Scientist: The target is a WYL domain-containing protein from Betaproteobacteria, possibly just one domain: MRSVRNPQLDLRLDTAIPDAAVRWHEGASIRWLGQSLRLTLSREHAQTWRQGDALYLPLPPRATPRQIQDSAEAWLRKDATRYLAQCITEKSALVMRQQPGQPTRQPPRLALSFAARGDWVELLNVPTESVTTEFFTLLRCHWRLIEQPPEVIDAALDQALRRYFSRDQSSHSLFSLHA

The starting minibinder is: RIRIRRRGNILFITFEDDDETVVLYLFFDDDGNLTQALAKVQPSNGEPVKFYEFDVNGDDGDIFDYFLRRRR

Predicted structure:
Amino acid sequence: MRSVRNPQLDLRLDTAIPDAAVRWHEGASIRWLGQSLRLTLSREHAQTWRQGDALYLPLPPRATPRQIQDSAEAWLRKDATRYLAQCITEKSALVMRQQPGQPTRQPPRLALSFAARGDWVELLNVPTESVTTEFFTLLRCHWRLIEQPPEVIDAALDQALRRYFSRDQSSHSLFSLHA
Amino acid sequence: RIRIRRRGNILFITFEDDDETVVLYLFFDDDGNLTQALAKVQPSNGEPVKFYEFDVNGDDGDIFDYFLRRRR
């Protein structure tokens, strides 16, 4: 088997993206944790904030579709960092408890990805900038994963984290998880 | 302030200002093609380090624009 996509996550990239004016206007909807948020322009606060099923963007009433898109997606990316980092910490604790007798190990660090690759979640080992024999283990997650329901996110993280904690500290190379 | 280091097929570019230190990791294959791009962002204020991966195929157009928007 050569290249294998994660089939549980492949479905989200097949959604057609409408042109910017149709998609990015006040009253439009975006996906967040499997639910819809309605975009609303409001300068009541200096930063984007969510309340209920609305996302309030700190933009003037005549903001362009590109300004709206940039503001909404910046919030989604920031929230993806928050949510995924928390999930990684919590899921790692659960996975370690389910593997008694294994040494404890630090969870992998989140790397938020903007790269459109087939795998939504992937373990990466990268060298430190100061010592080539030291490596960071990163859990690479595409930022649009935040658009998925929590149970889909959980399944994707679980698969990668179980691989990370199962055999890796004793018998195989950390240079590449694909080799 | 900008520093550049090369180690094998990896180029490390460090950007440092009062607010944060950013290290770009640029990975090249043996033919010299860029195959992967990562950033490590270490804020000066003690907030946690963050990592990002950028698309190297050139179709998203705005990888460095993302960082410029964050600084504005």
């Amino acid at each position: 088997m050569r290249s294998v996509r994660n089939p549980q996550l492949d479905l989200r990239l097949d959604t057609a993206i409408p042109d910017a004016a149709v998609r990015w206007h006040e009253g439009a909807s975006i996906r967040w944790l499997g639910q819809s948020l309605r975009l609303t322009l409001s300068r009541e606060h200096a930063q984007t904030w969510r309340q209920g099923d609305a996302l309030y963007l700190p933009l003037p009433p005549r903001a362009t579709p590109r300004q709206i898109q940039d503001s909404a997606e910046a919030w989604l990316r920031k929230d993806a960092t928050r949510y995924l980092a928390q999930c990684i910490t919590e899921k790692s604790a659960l996975v370690m408890r389910q593997q008694p007798g294994q040494p404890t190990r630090q969870p992998p660090r989140l790397a938020l990805s903007f790269a459109a690759r087939g795998d939504w979640v992937e373990l990466l080992n990268v060298p430190t900038e100061s010592v080539t024999t030291e490596f960071f283990t990163l859990l690479r997650c595409h930022w649009r994963l935040i658009e998925q329901p929590p149970e889909v996110i959980d399944a994707a993280l679980d698969q990668a984290l179980r691989r990370y904690f199962s055999r890796d500290q004793s018998s195989h190379s950390l240079f590449s998880l694909h080799a | 302030r900008i520093r550049i280091r090369r180690r094998g097929n990896i180029l490390f570019i460090t950007f440092e200002d009062d607010d944060e230190t950013v290290v770009l990791y640029l990975f090249f294959d043996d033919d010299g093609n860029l195959t992967q791009a990562l950033a490590k962002v270490q804020p000066s204020n003690g907030e946690p380090v963050k990592f990002y991966e950028f698309d190297v195929n050139g179709d998203d157009g705005d990888i460095f624009d993302y960082f410029l928007r964050r600084r504005r």

Where do they meet?

Colleague: The binder's fifth strand, around Phe51 to Phe54, pairs with the target strand running from Arg109 to Ser113. Neighboring binder strands meet target Val126 to Ser130. Here, residues numbered up to 72 are the binder's, and higher ones the target's. All structures are modeled, so every effect on binding is a prediction, not a measurement.

Scientist: What happens with Lys40 to Phe and Tyr52 to His?

Colleague: Predicted affinity falls sharply. Lys40 forms a salt bridge with target Glu129, and Tyr52 rests against Leu112 and Phe114. The mutant cannot be placed reliably, so lost charge pairing and poorer hydrophobic cover are only plausible causes.

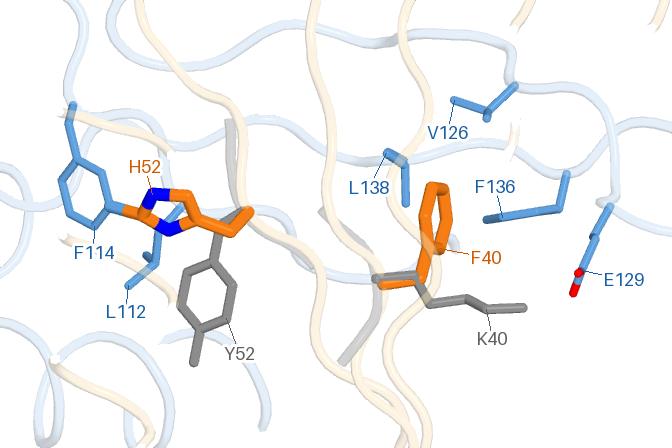
Lys40 to Phe and Tyr52 to His near target Glu129 and Phe114, with old side chains gray, new ones orange and target residues blue. Dashes in these pictures mark polar contacts in a single prediction; the discussion ignores those that don't recur across predictions.

Scientist: And Tyr25 to Lys, Leu38 to Thr and Phe51 to Ile?

Colleague: That mutant comes out far behind the start in the prediction. Originally, Tyr25 hydrogen-bonds to target Glu129, Leu38 touches Val126, and Phe51 sits among Arg109, Ala111, Phe136 and Leu138. Smaller or more polar replacements may cover this surface poorly, but their placement is uncertain.

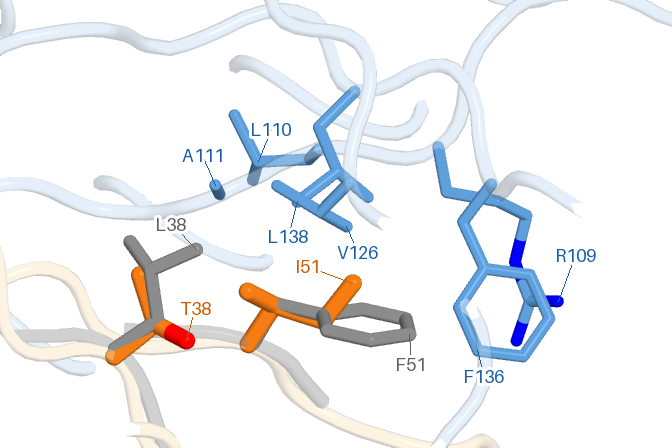
Phe51 to Ile and Leu38 to Thr, overlaid on the earlier pose, near target Val126 and Phe136.

Scientist: What about Arg7 to Tyr, Lys40 to Arg and Arg69 to Gln?

Colleague: Predicted affinity is about unchanged. The binder shifts, and position 7 trades hydrogen bonds to the target backbone for contact with Thr132. Arg40 keeps Phe136 but lacks the Glu129 salt bridge, while Gln69 removes a positive charge near target Arg77. Gains and losses may cancel.

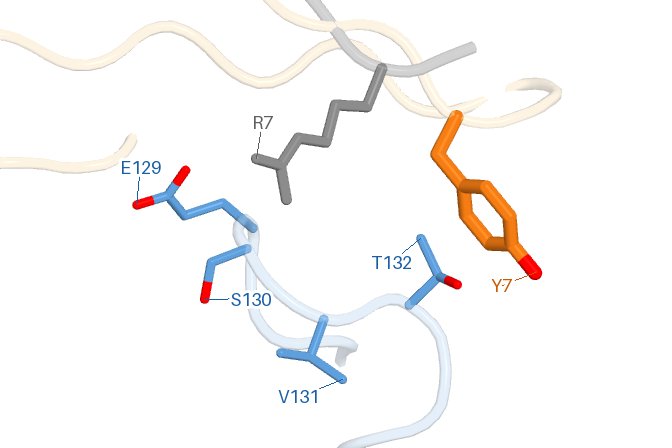
Arg7 to Tyr beside target Glu129 to Thr132.

Scientist: Phe51 to Lys, Tyr52 to Phe and Tyr66 to Leu?

Colleague: This is predicted to bind much more weakly than the start, with no dependable arrangement. Tyr66 only grazes target Arg77, and Phe52 retains a ring, so I suspect the charge entering Phe51's largely hydrophobic site.

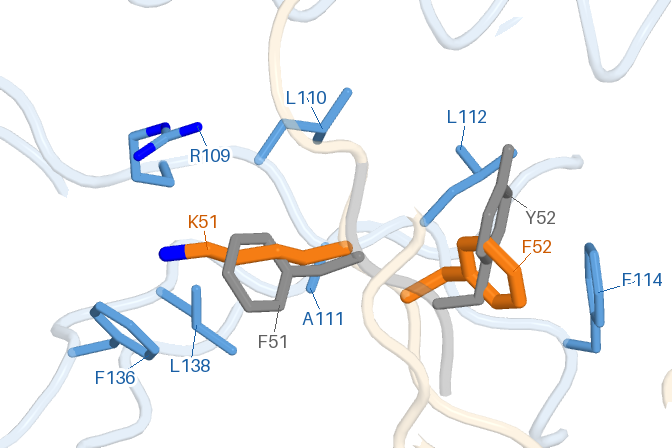
Phe51 to Lys and Tyr52 to Phe, overlaid on the earlier pose, near target Phe114 and Phe136.

Scientist: How do Arg5 to Lys and Phe51 to Tyr fare?

Colleague: They come out level in the prediction, so the start remains the current lead. Tyr51 keeps the ring's contacts and adds a hydrogen bond to target Arg109, while Lys5 bonds to the Glu129 backbone. Such bonds may gain little because they replace bonds to water.

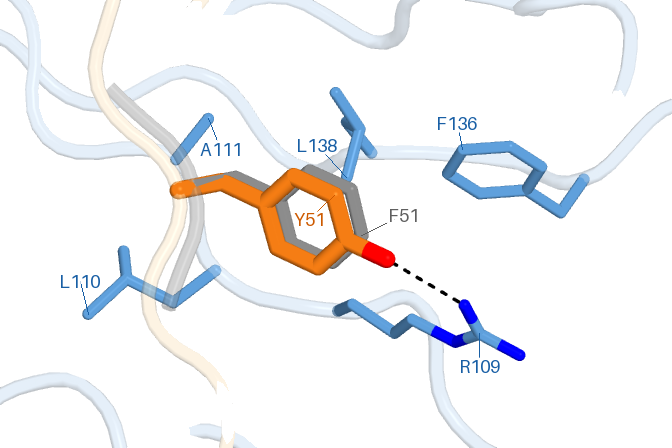
Phe51 to Tyr among target Arg109, Ala111, Phe136 and Leu138.

Scientist: And Ile10 to Asp with Phe51 to Asp?

Colleague: Predicted affinity is far lower. Ile10 normally lies against target Pro127, so both substitutions put charges at hydrophobic contacts. Burying carboxylates is costly, a likely explanation, though the new contacts are unresolved.

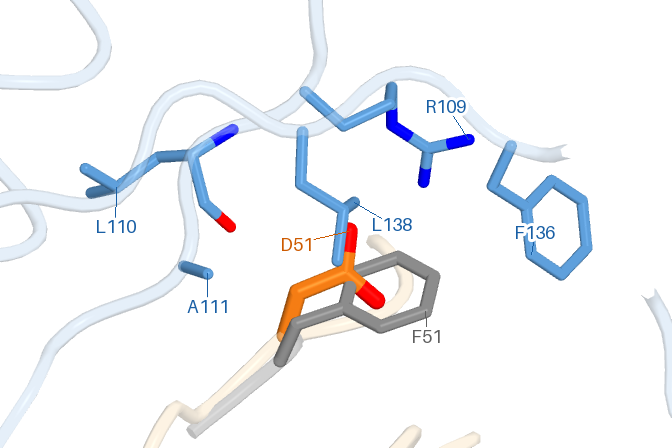
Phe51 to Asp, overlaid on the earlier pose, near target Phe136 and Leu138.

Scientist: What of Val23 to His, Phe27 to Leu and Leu38 to Phe?

Colleague: Predicted affinity falls. Position 23 still just brushes target Glu129. Positions 27 and 38 leave Pro127 and Val126 for Phe175, with Phe38 also reaching Leu124. The new packing perhaps fails to replace the old.

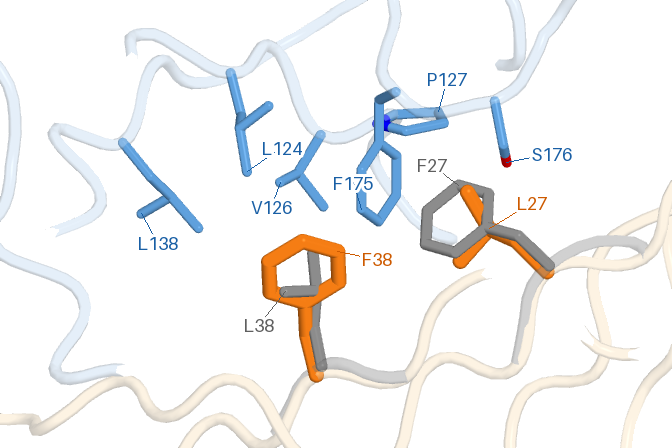
Leu38 to Phe and Phe27 to Leu near target Leu124, Val126, Pro127 and Phe175.

Scientist: Val49 to Ile, Lys50 to Ile and Phe67 to Val?

Colleague: This mutant is predicted to bind more tightly and becomes the current lead. Val49 hardly reaches target Arg109, whereas the larger Ile49 meets both Arg109 and Phe136. Ile50 finds Thr81, where lysine has no stable partner. Phe51 gains a backbone hydrogen bond with Leu110 and contact with Val126, and Tyr25 bonds to the Pro127 backbone. Position 67 makes no lasting contact either way. The strand-favoring isoleucines may extend the pairing, but no substitution is isolated.

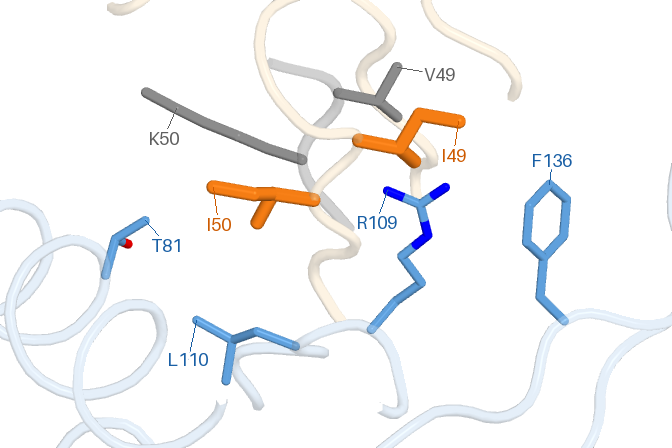
Val49 to Ile and Lys50 to Ile near target Thr81, Arg109 and Phe136.

Scientist: On that lead, what about Pro48 to Lys, Phe51 to Tyr and Glu53 to Lys?

Colleague: Predicted affinity falls steeply. Glu53 forms a salt bridge with target Arg140 and hydrogen-bonds to Ser113 and the Phe114 backbone. Lys53 loses these and brings like charges together. Tyr51 loses Leu110 and Val126, while position 48 stays unengaged. Since Tyr51 is tolerated earlier, charge reversal seems the likelier cause.

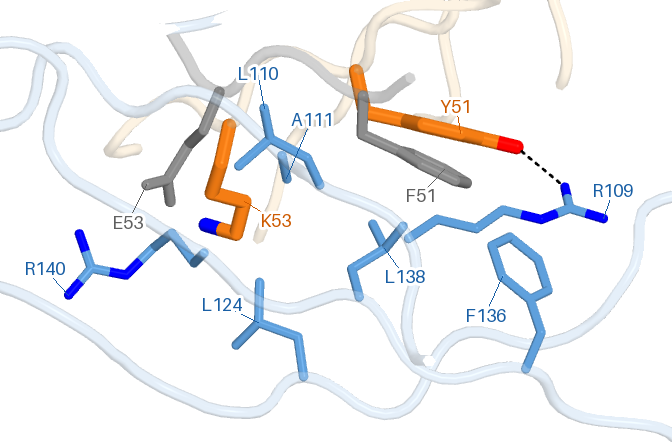
Phe51 to Tyr and Glu53 to Lys near target Phe136 and Arg140.

Scientist: And Tyr25 to Phe, Leu38 to Met and Glu53 to Phe?

Colleague: They come out far behind in the prediction. Met38 makes fuller contact with target Val126 and Leu138, but Phe25 lacks the hydroxyl that bonds to Pro127 and Glu129. Phe53 keeps its backbone pairing without the Ser113 hydrogen bond or Arg140 salt bridge. Added hydrophobic contact apparently cannot replace these polar links.

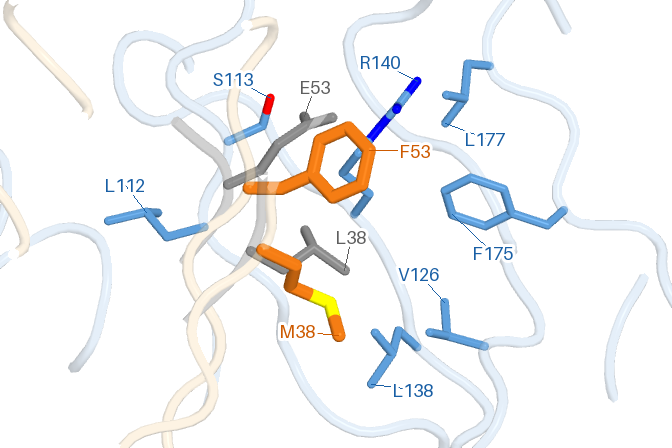
Glu53 to Phe and Leu38 to Met near target Ser113, Val126 and Arg140.

Scientist: What do Arg1 to Gly and Tyr66 to Phe do?

Colleague: Predicted affinity rises, and both are carried forward. In the preceding lead, Tyr66 touches target Ala74, Arg77 and Phe114 and bonds to the Lys78 backbone. Phe66 has no persistent contact, nor does either residue at position 1. Binder Tyr52 regains Phe114, but the contacts don't clearly explain the gain.

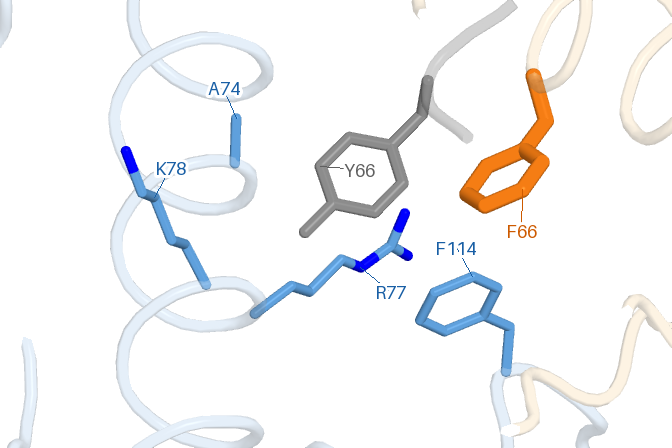
Tyr66 to Phe with target Ala74, Arg77, Lys78 and Phe114.

Scientist: Tyr52 to Leu with Glu53 to Lys?

Colleague: That is predicted to bind far more weakly than the current lead. It removes the ring against target Leu112 and Phe114 and reverses the charge facing Arg140. Either could matter, and there is no trustworthy placement to inspect.

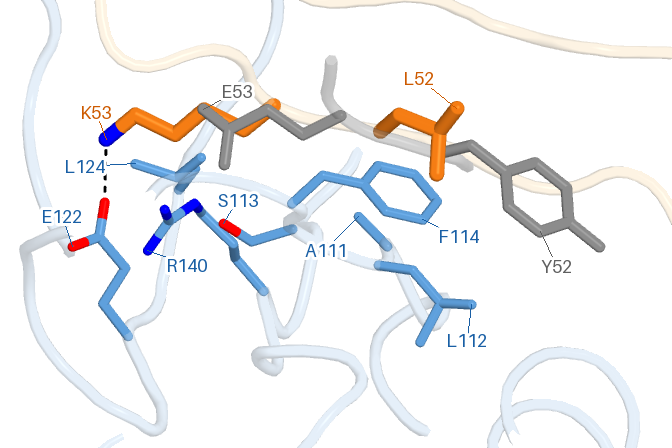
Glu53 to Lys and Tyr52 to Leu near target Leu112, Phe114 and Arg140.

Scientist: How about Asn57 to Asp and Arg69 to Lys?

Colleague: Predicted affinity holds roughly steady, and neither is kept. Previously unengaged, position 57 gains a salt bridge with target Arg117, while position 69 remains free. A charge pair on a loop may be too exposed to add much.

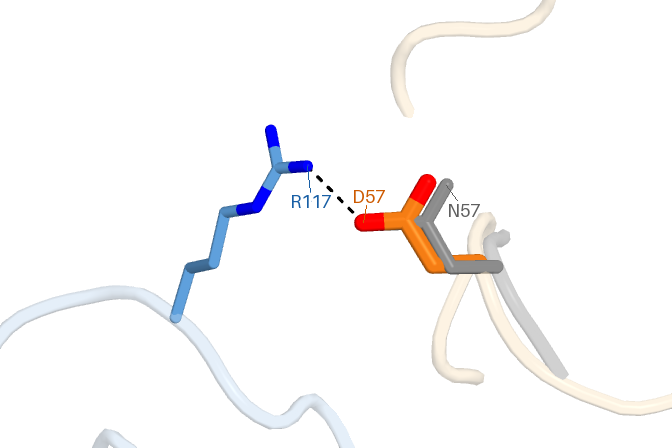
Asn57 to Asp beside target Arg117.

Scientist: Ile50 to Met, Phe54 to Trp and Asp55 to Tyr?

Colleague: Predicted affinity is much lower. They keep their respective target partners, Thr81, Phe114 and Ala115, and Tyr55 adds Arg117. Yet Arg7 loses Thr132, Ile49 loses Phe136, and Phe51 loses its Leu110 bond. The added bulk may disturb the strand's fit.

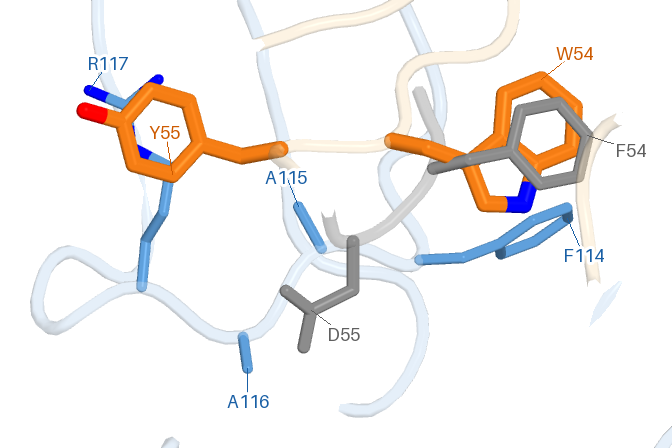
Asp55 to Tyr and Phe54 to Trp near target Phe114 to Arg117, with the old binder overlaid on the new pose.

Scientist: And Ile50 to Leu with Glu53 to Thr?

Colleague: The mutant comes out far behind in the prediction. Leu50 still touches target Thr81, and Thr53 keeps the backbone and Ser113 hydrogen bonds, but the Arg140 salt bridge disappears. That suggests the charge matters, although other contacts go too, including Ile49 with Arg109.

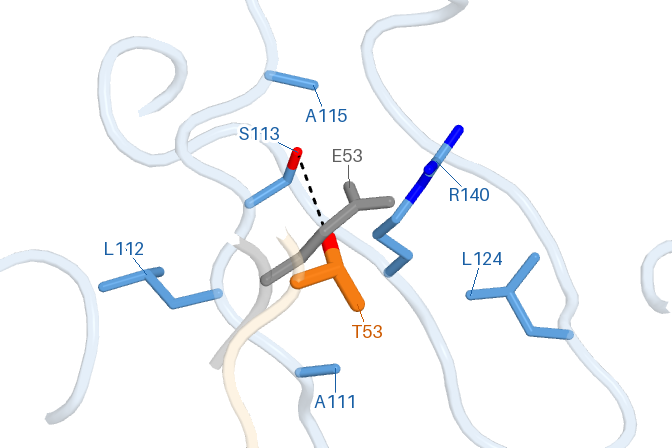
Glu53 to Thr near target Ser113 and Arg140.

Scientist: Which design is best overall?

Colleague: The one combining Arg1 to Gly, Val49 to Ile, Lys50 to Ile, Tyr66 to Phe and Phe67 to Val. Its interface is confidently modeled, and its predicted affinity is far higher than the start's: GIRIRRRGNILFITFEDDDETVVLYLFFDDDGNLTQALAKVQPSNGEPIIFYEFDVNGDDGDIFDFVLRRRR

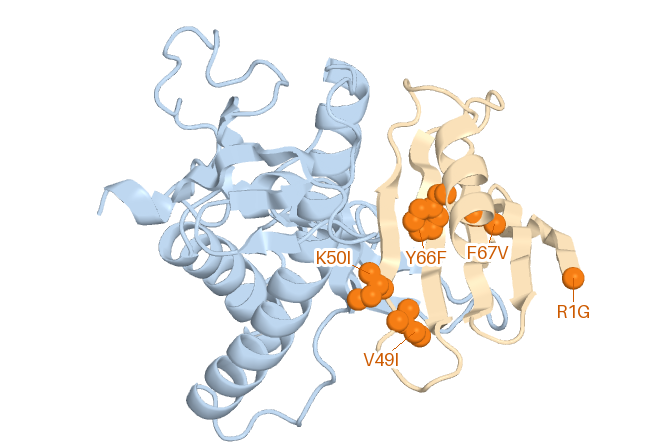
The final complex, with the target pale blue, the binder pale orange and changed side chains as orange spheres.

Scientist: So what does this target want?

Colleague: The predictions favor a binder strand paired with the backbone of target Leu110, Leu112 and Phe114. That strand carries an aromatic ring at 51 against Phe136 and Leu138, glutamate at 53 facing Arg140, and Tyr52 and Phe54 against Phe114. Alongside, binder Tyr25 and Lys40 offer a hydroxyl and a positive charge to target Glu129. Isoleucines at 49 and 50 and phenylalanine at 66 are favored too, though all these preferences are inferred from combined substitutions. The predictions argue against charge at 51, losing the acid at 53, extra bulk at 54 and 55, and trading matched polar contacts for hydrophobic ones.